The target is a DUF4177 domain-containing protein from unclassified Chloroflexota: MQPFEYTRRHLRKDEMAARFDKVVGEMNEAGWELARIVPTYGYIRTFWEQQGRGPFNGSYLVFRRQKQESEVL
The starting binder is a nanobody, with residues counted straight along each chain: QVQLVESGGGSVQAGGSLRLSCAASGSWPNPPFEGWYRQAPGKQRELVAAITMQGGTLYADFVKGRFTISRDNAKNTVYLQMNSLKPEDTAVYYCKAHGHKFKRKPEVYVYWGQGTQVTVSS

In silico complex, binder last:
């Protein structure tokens, strides 16, 4: 089993429906497959609370491909 | 040769439910399904829900908790449970999958289903 390399792209919540296909398609053309979707959240700061997980605001699309073993010239 | 077969579309009244299925057939032993898209007349195709083999999901903002994507790896099938349907959900729904054909070369192939009509009347 060959090791994988990973990269990611972020989609904001307000663009996901319109841009998902284009982003995944471009990555597929470059040989990357979508492997994971990881939700992202905003930041909450209240008067009594410094910080916490805010509302869902998008997702990381994590792509993978197998590393090429014989790329040496 | 690989085919994605959608089923479960149809007509319902607003507030109703439908369950879409997308099954992969052919020489694909376990294709990584990507999810469901929809296209209404005169509009661009847009994502509805995505799912990966590792179980991550993503929903378009307009879903607002009404739809649930799931998969059954034993059956090579992905489902979209659609609840609280609205007239604006009327569209042709497509499933999409991608995968590598040959393990020695990283070629990614993309496959689309033929689409299933969903019609929601007031």
């Amino acid at each position: 089993m060959q090791p994988f390399e990973y990269t990611r792209r972020h989609l904001r919540k307000d663009e996901m429906a319109a841009r998902f296909d284009k982003v995944v398609g471009e990555m597929n053309e470059a040989g990357w497959e979508l492997a994971r979707i990881v939700p992202t959240y905003g930041y909450i700061r209240t008067f009594w609370e410094q910080q916490g997980r805010g509302p869902f605001n998008g997702s990381y699309l994590v792509f993978r491909r197998q590393k090429q073993e014989s790329e040496v010239l | 040769q690989v085919q994605l077969v959608e089923s479960g579309g149809g007509s319902v009244q607003a507030g109703g439910s439908l369950r879409l299925s997308c099954a992969a057939s052919g020489s694909w032993p376990n294709p990584p399904f990507e999810g469901w898209y929809r296209q209404a007349p005169g509009k661009q195709r847009e994502l509805v829900a995505a799912i990966t083999m590792q179980g991550g999901t993503l929903y378009a903002d307009f879903v607002k908790g009404r739809f649930t994507i799931s998969r059954d790896n034993a059956k090579n099938t992905v489902y979209l449970q659609m609840n609280s349907l609205k007239p604006e959900d009327t569209a042709v729904y497509y499933c999409k999958a991608h995968g590598h054909k040959f393990k020695r070369k990283p070629e990614v192939y993309v496959y689309w289903g033929q689409g299933t009509q969903v019609t929601v009347s007031s």
Every structure here, and every effect on binding, is computed from models; nothing has been tested at the bench.

Q: We begin with the starting binder as the incumbent, our name for the best design so far. In CDR3, its Val108 rests against the target's Asn28, at the end of a helix, and Gly31, in the loop that follows. This round makes one change, V108N, which swaps a greasy side chain for a polar one. After V108N, how well does this binder bind?

A: Probably about as well as before, so the incumbent stays as it was. In the model, Asn108 keeps no steady contact with the target, and the binder settles in a somewhat shifted pose. Perhaps that shift makes up for the lost valine contacts, but the contacts alone don't settle it.

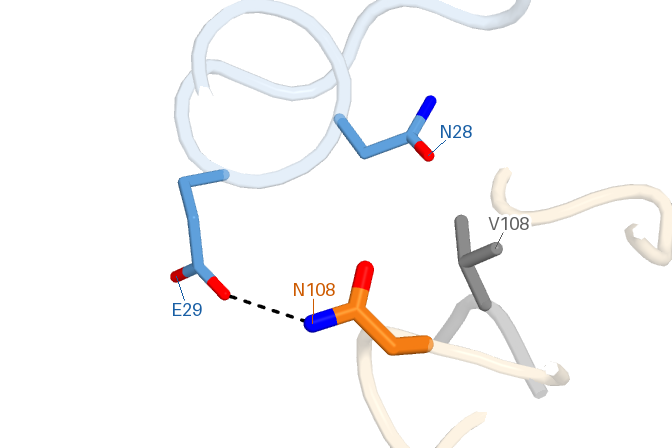
V108N beside the target's Asn28 and Glu29, with the old side chain gray, the new one orange and the target's residues blue; the old binder is laid onto the new pose. In every panel, a dashed line is a polar contact in that particular model; the text follows the consensus of the predictions, so the two can differ.

Q: Now Lys96, also in CDR3. It forms a salt bridge with Asp21, an acidic residue on the target's helix. The change is K96R, which keeps the positive charge but brings a larger side chain. Honestly, is K96R bad news for binding?

A: Yes, binding is predicted to suffer, and the incumbent keeps its lysine. The model gives no pose for the arginine that we can trust, so we can't say which contacts fail. What we can infer is that positive charge alone isn't enough here; the size and shape of the group carrying it seem to matter too.

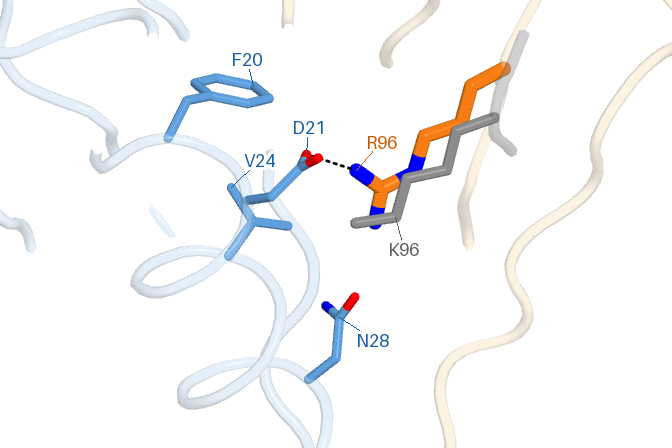
K96R beside the target's Phe20, Asp21, Val24 and Asn28.

Q: Three changes arrive together in this round: P32R in CDR1, with T57L and Y59D in CDR2. In the incumbent, Pro32 has no steady contact with the target, Thr57 only grazes Ile37, and Tyr59 only grazes Met16. Is this trio a neutral change as far as binding goes?

A: No, it's predicted to be detrimental, and none of the three is carried forward. The modelled pose is too uncertain to read contacts from. One plausible contributor is Y59D, since it sets a charged group near the greasy Met16, but with three changes at once no single one can be blamed.

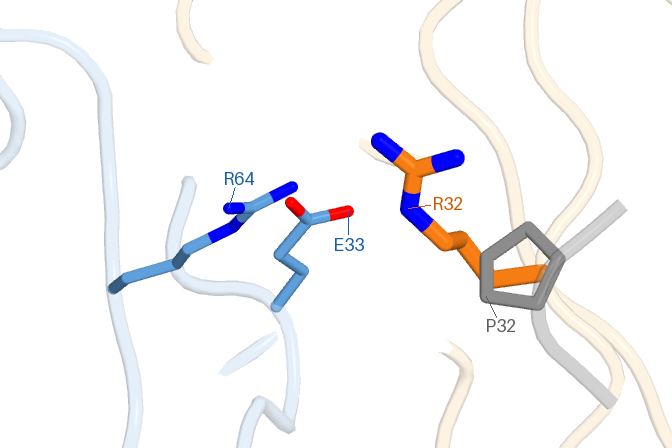
P32R beside the target's Glu33 and Arg64.

Q: Consider Thr52, in CDR2. It lies against a strand of the target, touching Leu34, Ala35, Arg36 and Ile37, and its side chain hydrogen-bonds to the backbone of Ala35. This round makes it much larger with T52W, and adds P106S and V108Q in CDR3. Pro106 lightly touches Gly31 and Gln68; Val108 rests on Asn28 and Gly31. Does the T52W, P106S, V108Q variant retain less affinity for the target than the incumbent?

A: Yes, it is expected to retain less, so all three changes are dropped. No reliable pose comes out of the modelling. A bulky tryptophan may be hard to fit where a small threonine lay flush against the strand, though the two CDR3 changes could share the responsibility.

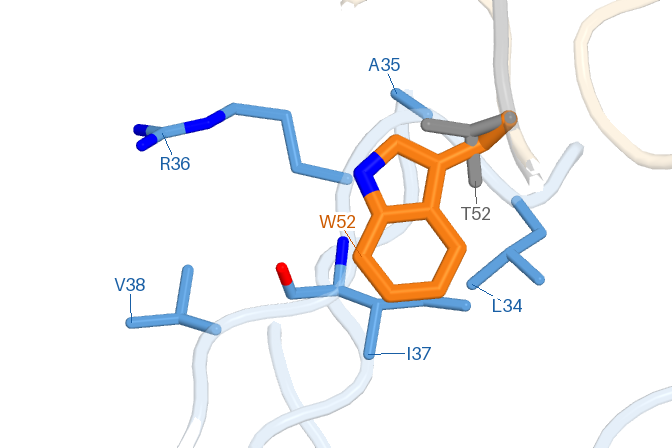
T52W beside the target's Leu34, Ala35, Arg36, Ile37 and Val38, with the variant laid onto the earlier design's pose.

Q: Here is another large aromatic at the same place. The changes are T52Y and P106K, made in the incumbent where Thr52 still touches Leu34 through Ile37 and bonds to the backbone of Ala35, and Pro106 still brushes Gly31 and Gln68. After T52Y and P106K, how well does this binder bind?

A: Probably less well than before, and the incumbent is unchanged. Again the model can't place the variant with confidence. Tyrosine, like tryptophan, is far larger than threonine, so crowding against the strand is a fair guess, but P106K came along and its share is unknown.

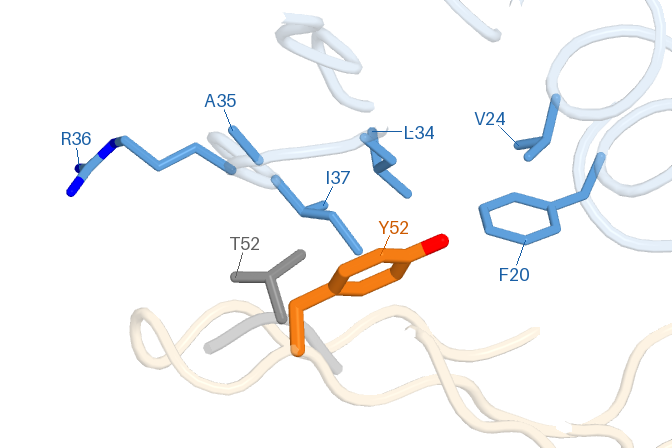
T52Y beside the target's Phe20, Val24, Leu34, Ala35, Arg36 and Ile37.

Q: The next three changes are P32N in CDR1, L58Y in CDR2 and E107R in CDR3. Pro32 and Glu107 have no steady contact with the target. Leu58 touches Met16 and Phe20 on the helix and Ile37 on the strand. Honestly, is this set bad news for binding?

A: No, good news: binding is predicted to rise, and all three changes go into the new incumbent. Asn32 now hydrogen-bonds to Glu33 and to the backbone of Leu34. Tyr58 keeps Met16 but gives up steady contact with Phe20 and Ile37, while Arg107 touches nothing. Nearby, Met53 reaches Ala35 and Arg64, and Gln54 bonds to Tyr6. The likeliest help is the polar asparagine, which can form hydrogen bonds that proline's side chain cannot, though the three were never separated.

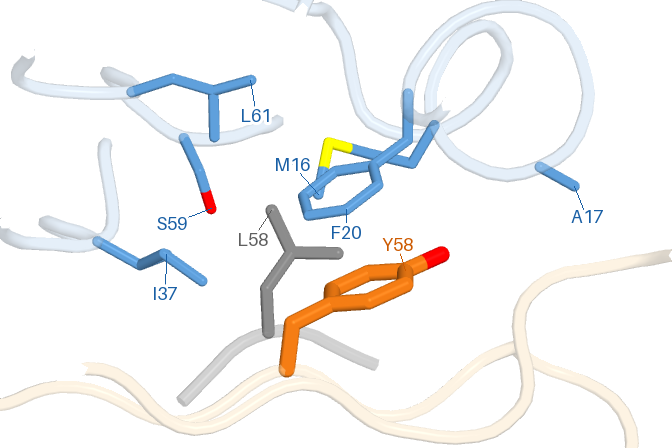
L58Y beside the target's Met16, Ala17, Phe20, Ile37, Ser59 and Leu61.

Q: Stay in CDR2 for Q54D and T57A. Gln54 hydrogen-bonds to Tyr6, shares a backbone-to-backbone hydrogen bond with Ala35, and touches Ala35 and Arg36. Thr57 only grazes Ile37. Is this pair a neutral change as far as binding goes?

A: No, it's predicted to be strongly detrimental, and neither change is kept. Asp54 does gain a salt bridge with Arg36, and the framework picks up contacts with Phe20 and Ala17. But Gln54's bonds to Tyr6 and Ala35 vanish, Thr52 loses its bond to the backbone of Ala35 and its contact with Leu34, and Gly55 loses a backbone bond with Ile37. One new salt bridge probably doesn't repay all that.

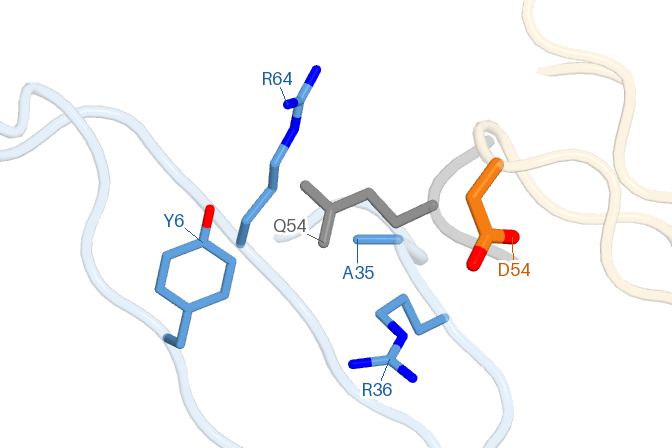
Q54D beside the target's Tyr6, Ala35, Arg36 and Arg64.

Q: This round makes Q54D by itself, in the same incumbent, where Gln54 bonds to Tyr6 and Ala35 and also touches Arg36. Does the Q54D variant retain less affinity for the target than the incumbent?

A: Yes, it is predicted to retain less, though the drop is smaller than for the pair, and glutamine stays. The salt bridge with Arg36 forms again. The cost is familiar too: the bonds to Tyr6 and Ala35 go, as do Thr52's bond to the backbone of Ala35 and Gly55's backbone bond with Ile37. The charge pairing is sensible, but in this setting it seems to disturb more than it gives.

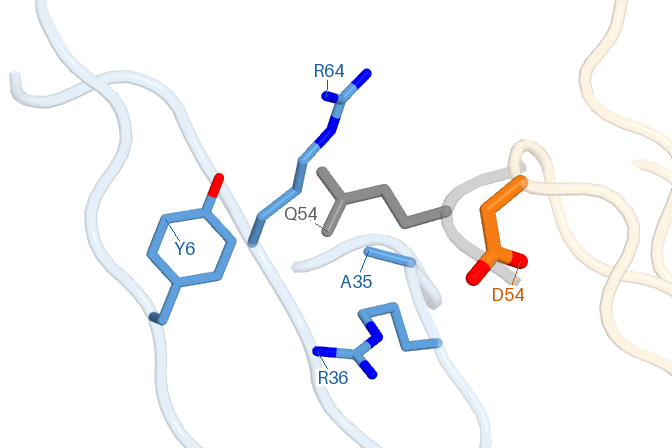
Q54D, made alone, beside the target's Tyr6, Ala35, Arg36 and Arg64.

Q: Now Q54D comes with two CDR2 neighbors, M53S and G56S. Met53 touches Glu33, Ala35 and Arg64; Gln54 has the contacts we have just described; Gly56 only grazes Ile37. After M53S, Q54D and G56S, how well does this binder bind?

A: Probably less well than before, so the incumbent holds. Asp54 pairs with Arg36, and Ser56 gains a hydrogen bond to the backbone of Ile37. But Ser53 has no steady contact, Gly55's backbone bond with Ile37 is lost, and His100 in CDR3 lets go of Glu33. A short, polar serine probably can't replace methionine's broad greasy contact, although the three changes are entangled.

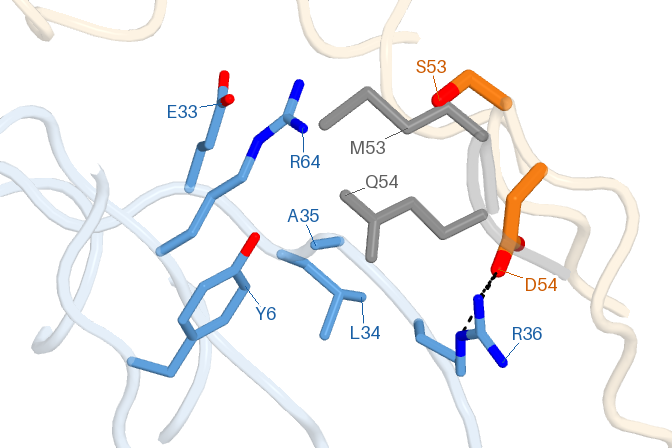
Q54D and M53S beside the target's Tyr6, Glu33, Leu34, Ala35, Arg36 and Arg64.

Q: Let us take M53S alone. In the incumbent, Met53 lies across Glu33, Ala35 and Arg64. Honestly, is M53S bad news for binding?

A: Yes, binding is predicted to suffer badly, and methionine stays. The model offers no dependable pose, so the lost contacts can't be listed. Since nothing else changed, the fall belongs to this position, and the likely reason is the loss of a long, greasy side chain.

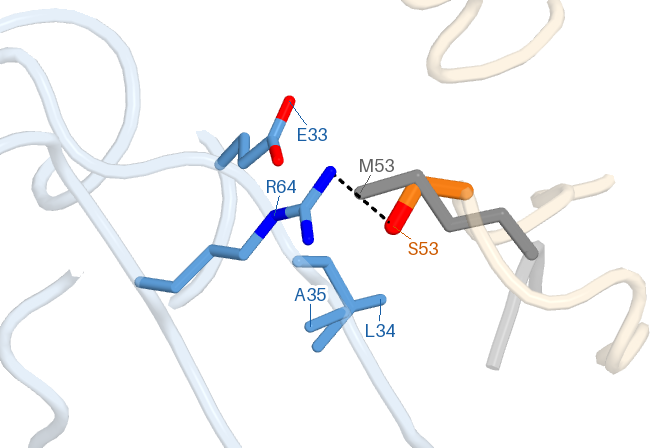
M53S beside the target's Glu33, Leu34, Ala35 and Arg64.

Q: Three changes now: N32V in CDR1, Y58Q in CDR2 and K96R in CDR3. Asn32 hydrogen-bonds to Glu33 and to the backbone of Leu34, Tyr58 rests on Met16, and Lys96 holds its salt bridge with Asp21. Is this set a neutral change as far as binding goes?

A: No, it's predicted to be heavily detrimental, and nothing is carried forward. No trustworthy pose emerges. Valine's side chain can't hydrogen-bond as asparagine's does, which may contribute, and K96R already looked harmful alone in the starting design. How the damage divides remains open.

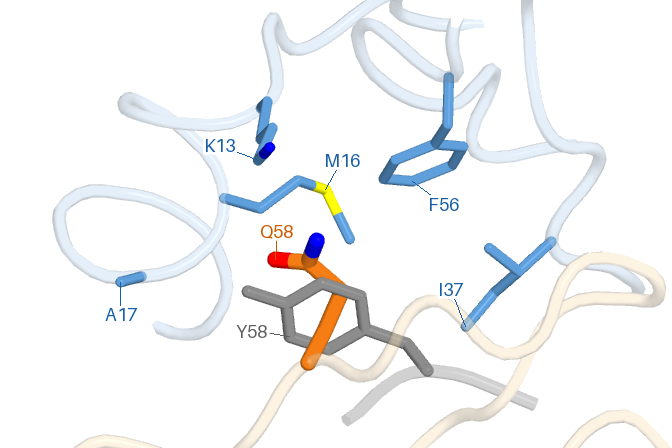
Y58Q beside the target's Lys13, Met16, Ala17, Ile37 and Phe56.

Q: Another three: Q54L in CDR2, with K96T and H98L in CDR3. Gln54 bonds to Tyr6 and Ala35 and touches Arg36, Lys96 pairs with Asp21, and His98 touches and hydrogen-bonds to Glu33. Does the Q54L, K96T, H98L variant retain less affinity for the target than the incumbent?

A: Yes, far less by prediction, and the incumbent is untouched. The pose is again too doubtful to interpret. Threonine carries no charge to pair with Asp21, and leucine's side chain can't hydrogen-bond to Glu33, so lost polar contacts are a reasonable suspicion, shared among all three.

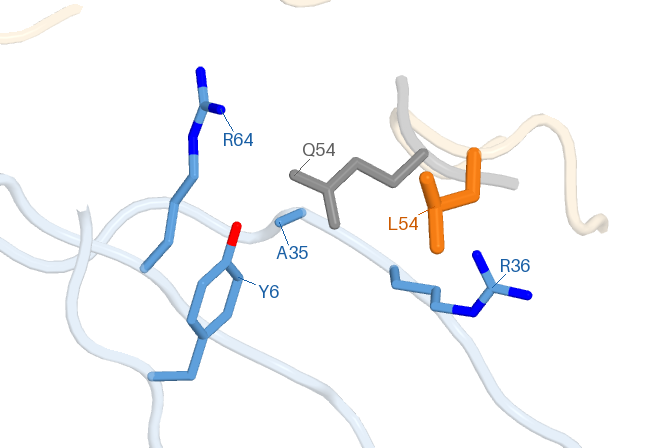
Q54L beside the target's Tyr6, Ala35, Arg36 and Arg64, with the variant laid onto the earlier design's pose.

Q: Back to Thr52, this time made smaller. The changes are T52A and G56S, both in CDR2. Thr52 touches Leu34 through Ile37 and bonds to the backbone of Ala35; Gly56 only grazes Ile37. After T52A and G56S, how well does this binder bind?

A: Probably better than before, and both changes enter the new incumbent. Ala52 gives up the hydrogen bond but still touches all four strand residues. Ser56 bonds to the backbone of Ile37, and Met53 gains a backbone bond with Leu34. Gln54's bond to Tyr6 and Gly55's backbone bond with Ile37 are lost. A small side chain seems to suit the strand, and the new serine bond may help; the pair can't be split.

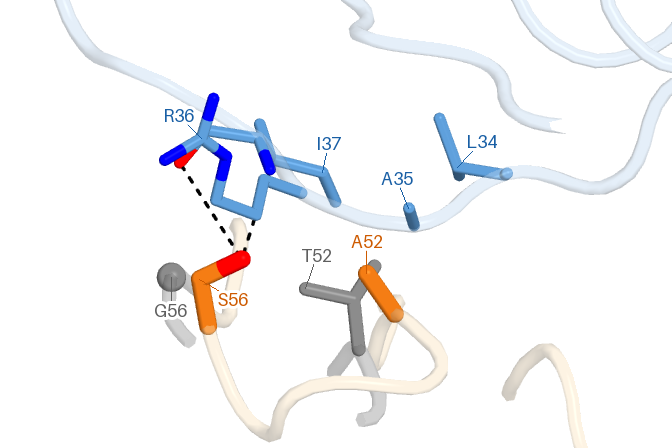
T52A and G56S beside the target's Leu34, Ala35, Arg36 and Ile37.

Q: Over to CDR3, where Arg104 hydrogen-bonds to the target's Gln66. The change is R104E, a full reversal of charge. Honestly, is R104E bad news for binding?

A: No, it's neutral news by prediction, and the incumbent keeps its arginine. Glu104 has no steady contact with the target. Meanwhile the framework's Arg45 forms a salt bridge with Asp21, which may offset the lost bond.

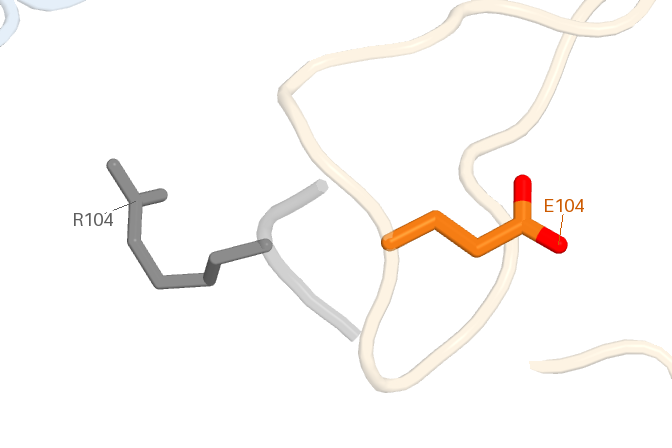
R104E, with the old binder laid onto the new pose; no target residue is close enough to be drawn.

Q: Q54D returns, now in an incumbent that carries Ala52 and Ser56. Here Gln54 shares a backbone bond with Ala35 and touches Ala35 and Arg36, but no longer bonds to Tyr6. Is Q54D a neutral change as far as binding goes?

A: No, it's predicted to be beneficial, and Asp54 joins the new incumbent. It forms the salt bridge with Arg36 and this time keeps the backbone bond with Ala35. The bonds that Q54D cost earlier, at Tyr6, Thr52 and Gly55, were already gone, so the charge pairing probably comes at little expense. The same change can swing with its neighbors.

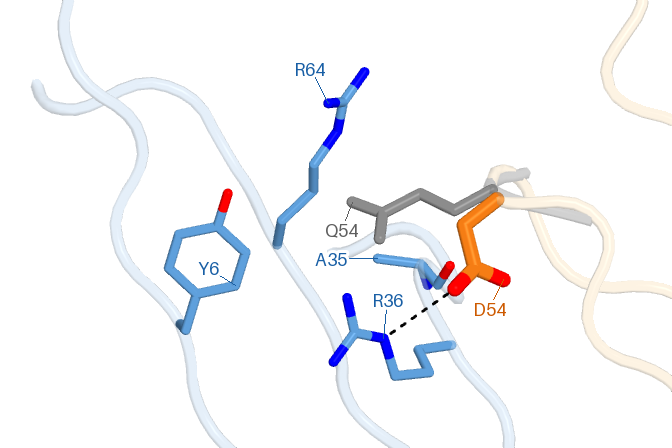
Q54D, made in the design with Ala52 and Ser56, beside the target's Tyr6, Ala35, Arg36 and Arg64.

Q: In CDR3, His100 now only grazes Glu33. The change is H100Y, to a larger aromatic with a hydroxyl group. Does the H100Y variant retain less affinity for the target than the incumbent?

A: No, it is predicted to hold more, and Tyr100 is carried forward. It rests on Glu33 and Gln66, and hydrogen-bonds to both the side chain and the backbone of Gln66. Phe102 also comes to rest on Gln2, Gln66 and Lys67. Tyrosine's size and its hydroxyl probably both help it engage this polar edge.

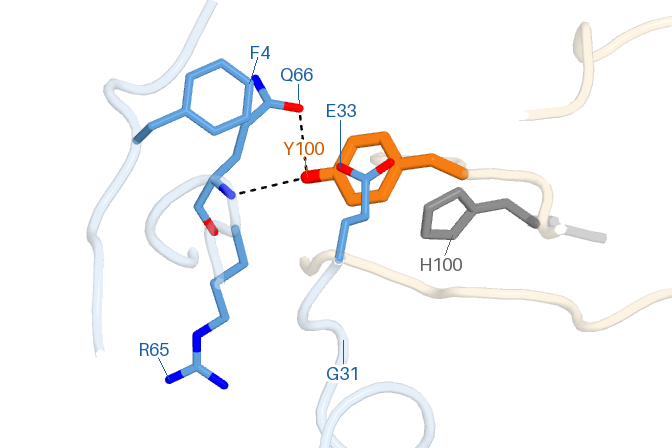
H100Y beside the target's Phe4, Gly31, Glu33, Arg65 and Gln66.

Q: Lys103, further along CDR3, only grazes the target's Glu69. The change is K103H. After K103H, how well does this binder bind?

A: Probably about as well as before, so lysine stays. His103 makes no steady contact, while its neighbor Arg104 moves onto Glu69. Little was resting on this side chain, so little seems to be lost.

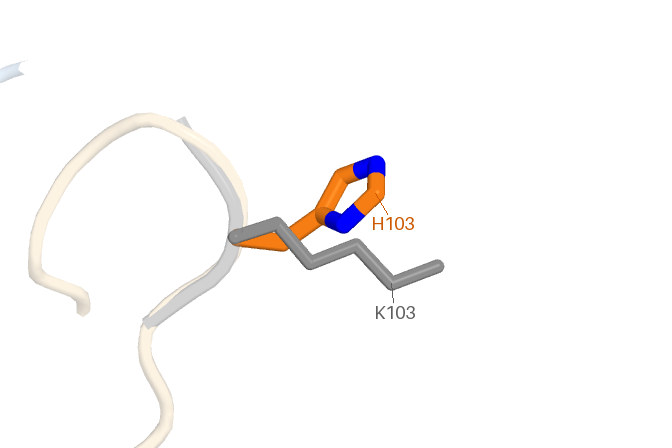
K103H; no target residue is close enough to be drawn.

Q: Two changes close together in kind, both removing charge: D54M in CDR2 and K105S in CDR3. Asp54 has its salt bridge with Arg36 and its backbone bond with Ala35; Lys105 rests on Gln68. Honestly, is this pair bad news for binding?

A: Yes, binding is predicted to suffer severely, and neither change is kept. Met54 holds the backbone bond and still touches Arg36, but the salt bridge is gone. Ser105 touches nothing steadily, and Tyr100 loses both bonds to Gln66, finding one to Glu33 instead. Losing the charge pairing with Arg36 likely matters, though K105S may share the blame.

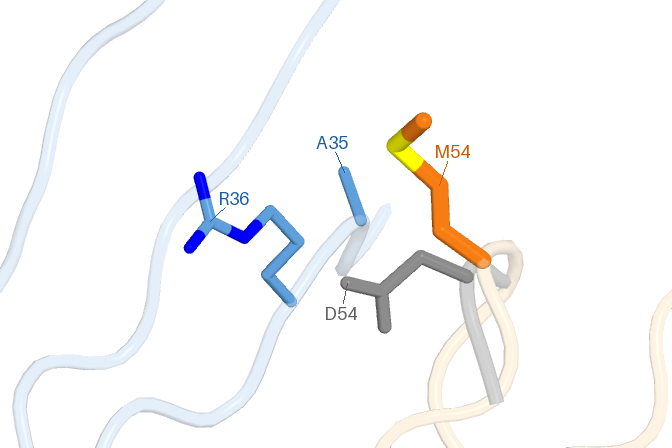
D54M beside the target's Ala35 and Arg36.

That was the last round, and the incumbent left standing is the overall best, predicted to bind far better than the starting design. It carries P32N, T52A, Q54D, G56S, L58Y, H100Y and E107R: QVQLVESGGGSVQAGGSLRLSCAASGSWPNPNFEGWYRQAPGKQRELVAAIAMDGSTYYADFVKGRFTISRDNAKNTVYLQMNSLKPEDTAVYYCKAHGYKFKRKPRVYVYWGQGTQVTVSS

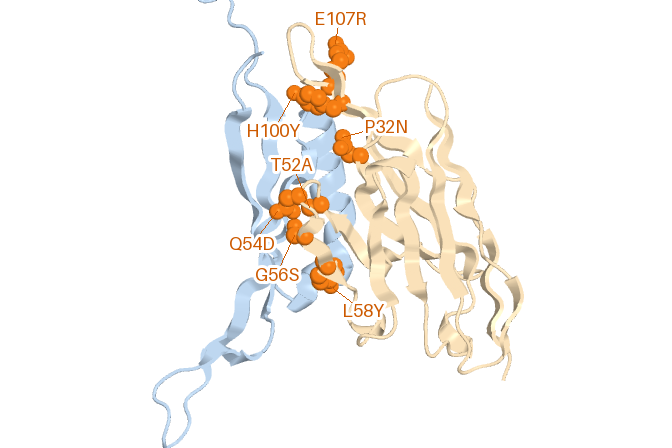
The whole final complex, with the target pale blue, the binder pale orange, and the side chains that differ from the start shown as orange spheres.

So what does this target want from a binder? The predictions favor a CDR2 that lies closely along the strand from Leu34 to Ile37. Position 52 wants something small: alanine came in with a gain, while tryptophan and tyrosine appeared only in losing sets. Position 53 wants a long, greasy side chain; serine alone was costly. Position 54 favors aspartate, facing Arg36, but only once its neighbors suit it, since the same change lost before Ala52 and Ser56 were in place. Serine at 56 can bond to the backbone of Ile37, though its own share of the gain is unproven.

In CDR3, keep lysine at 96 to face Asp21, and don't assume arginine will stand in. Tyrosine at 100 is well supported, because it was changed alone and gained contacts with Gln66. Histidine at 98 is worth keeping for Glu33, though its replacement was tried only in company. Asparagine at 32 and tyrosine at 58 arrived together in a gain, so credit them cautiously.

Some positions look forgiving: 103 and 104 each took a single change with little predicted effect, as did 108 when valine became asparagine. What to avoid is bulk at 52, a short polar residue at 53, and the loss of charge partners for Asp21 and Arg36.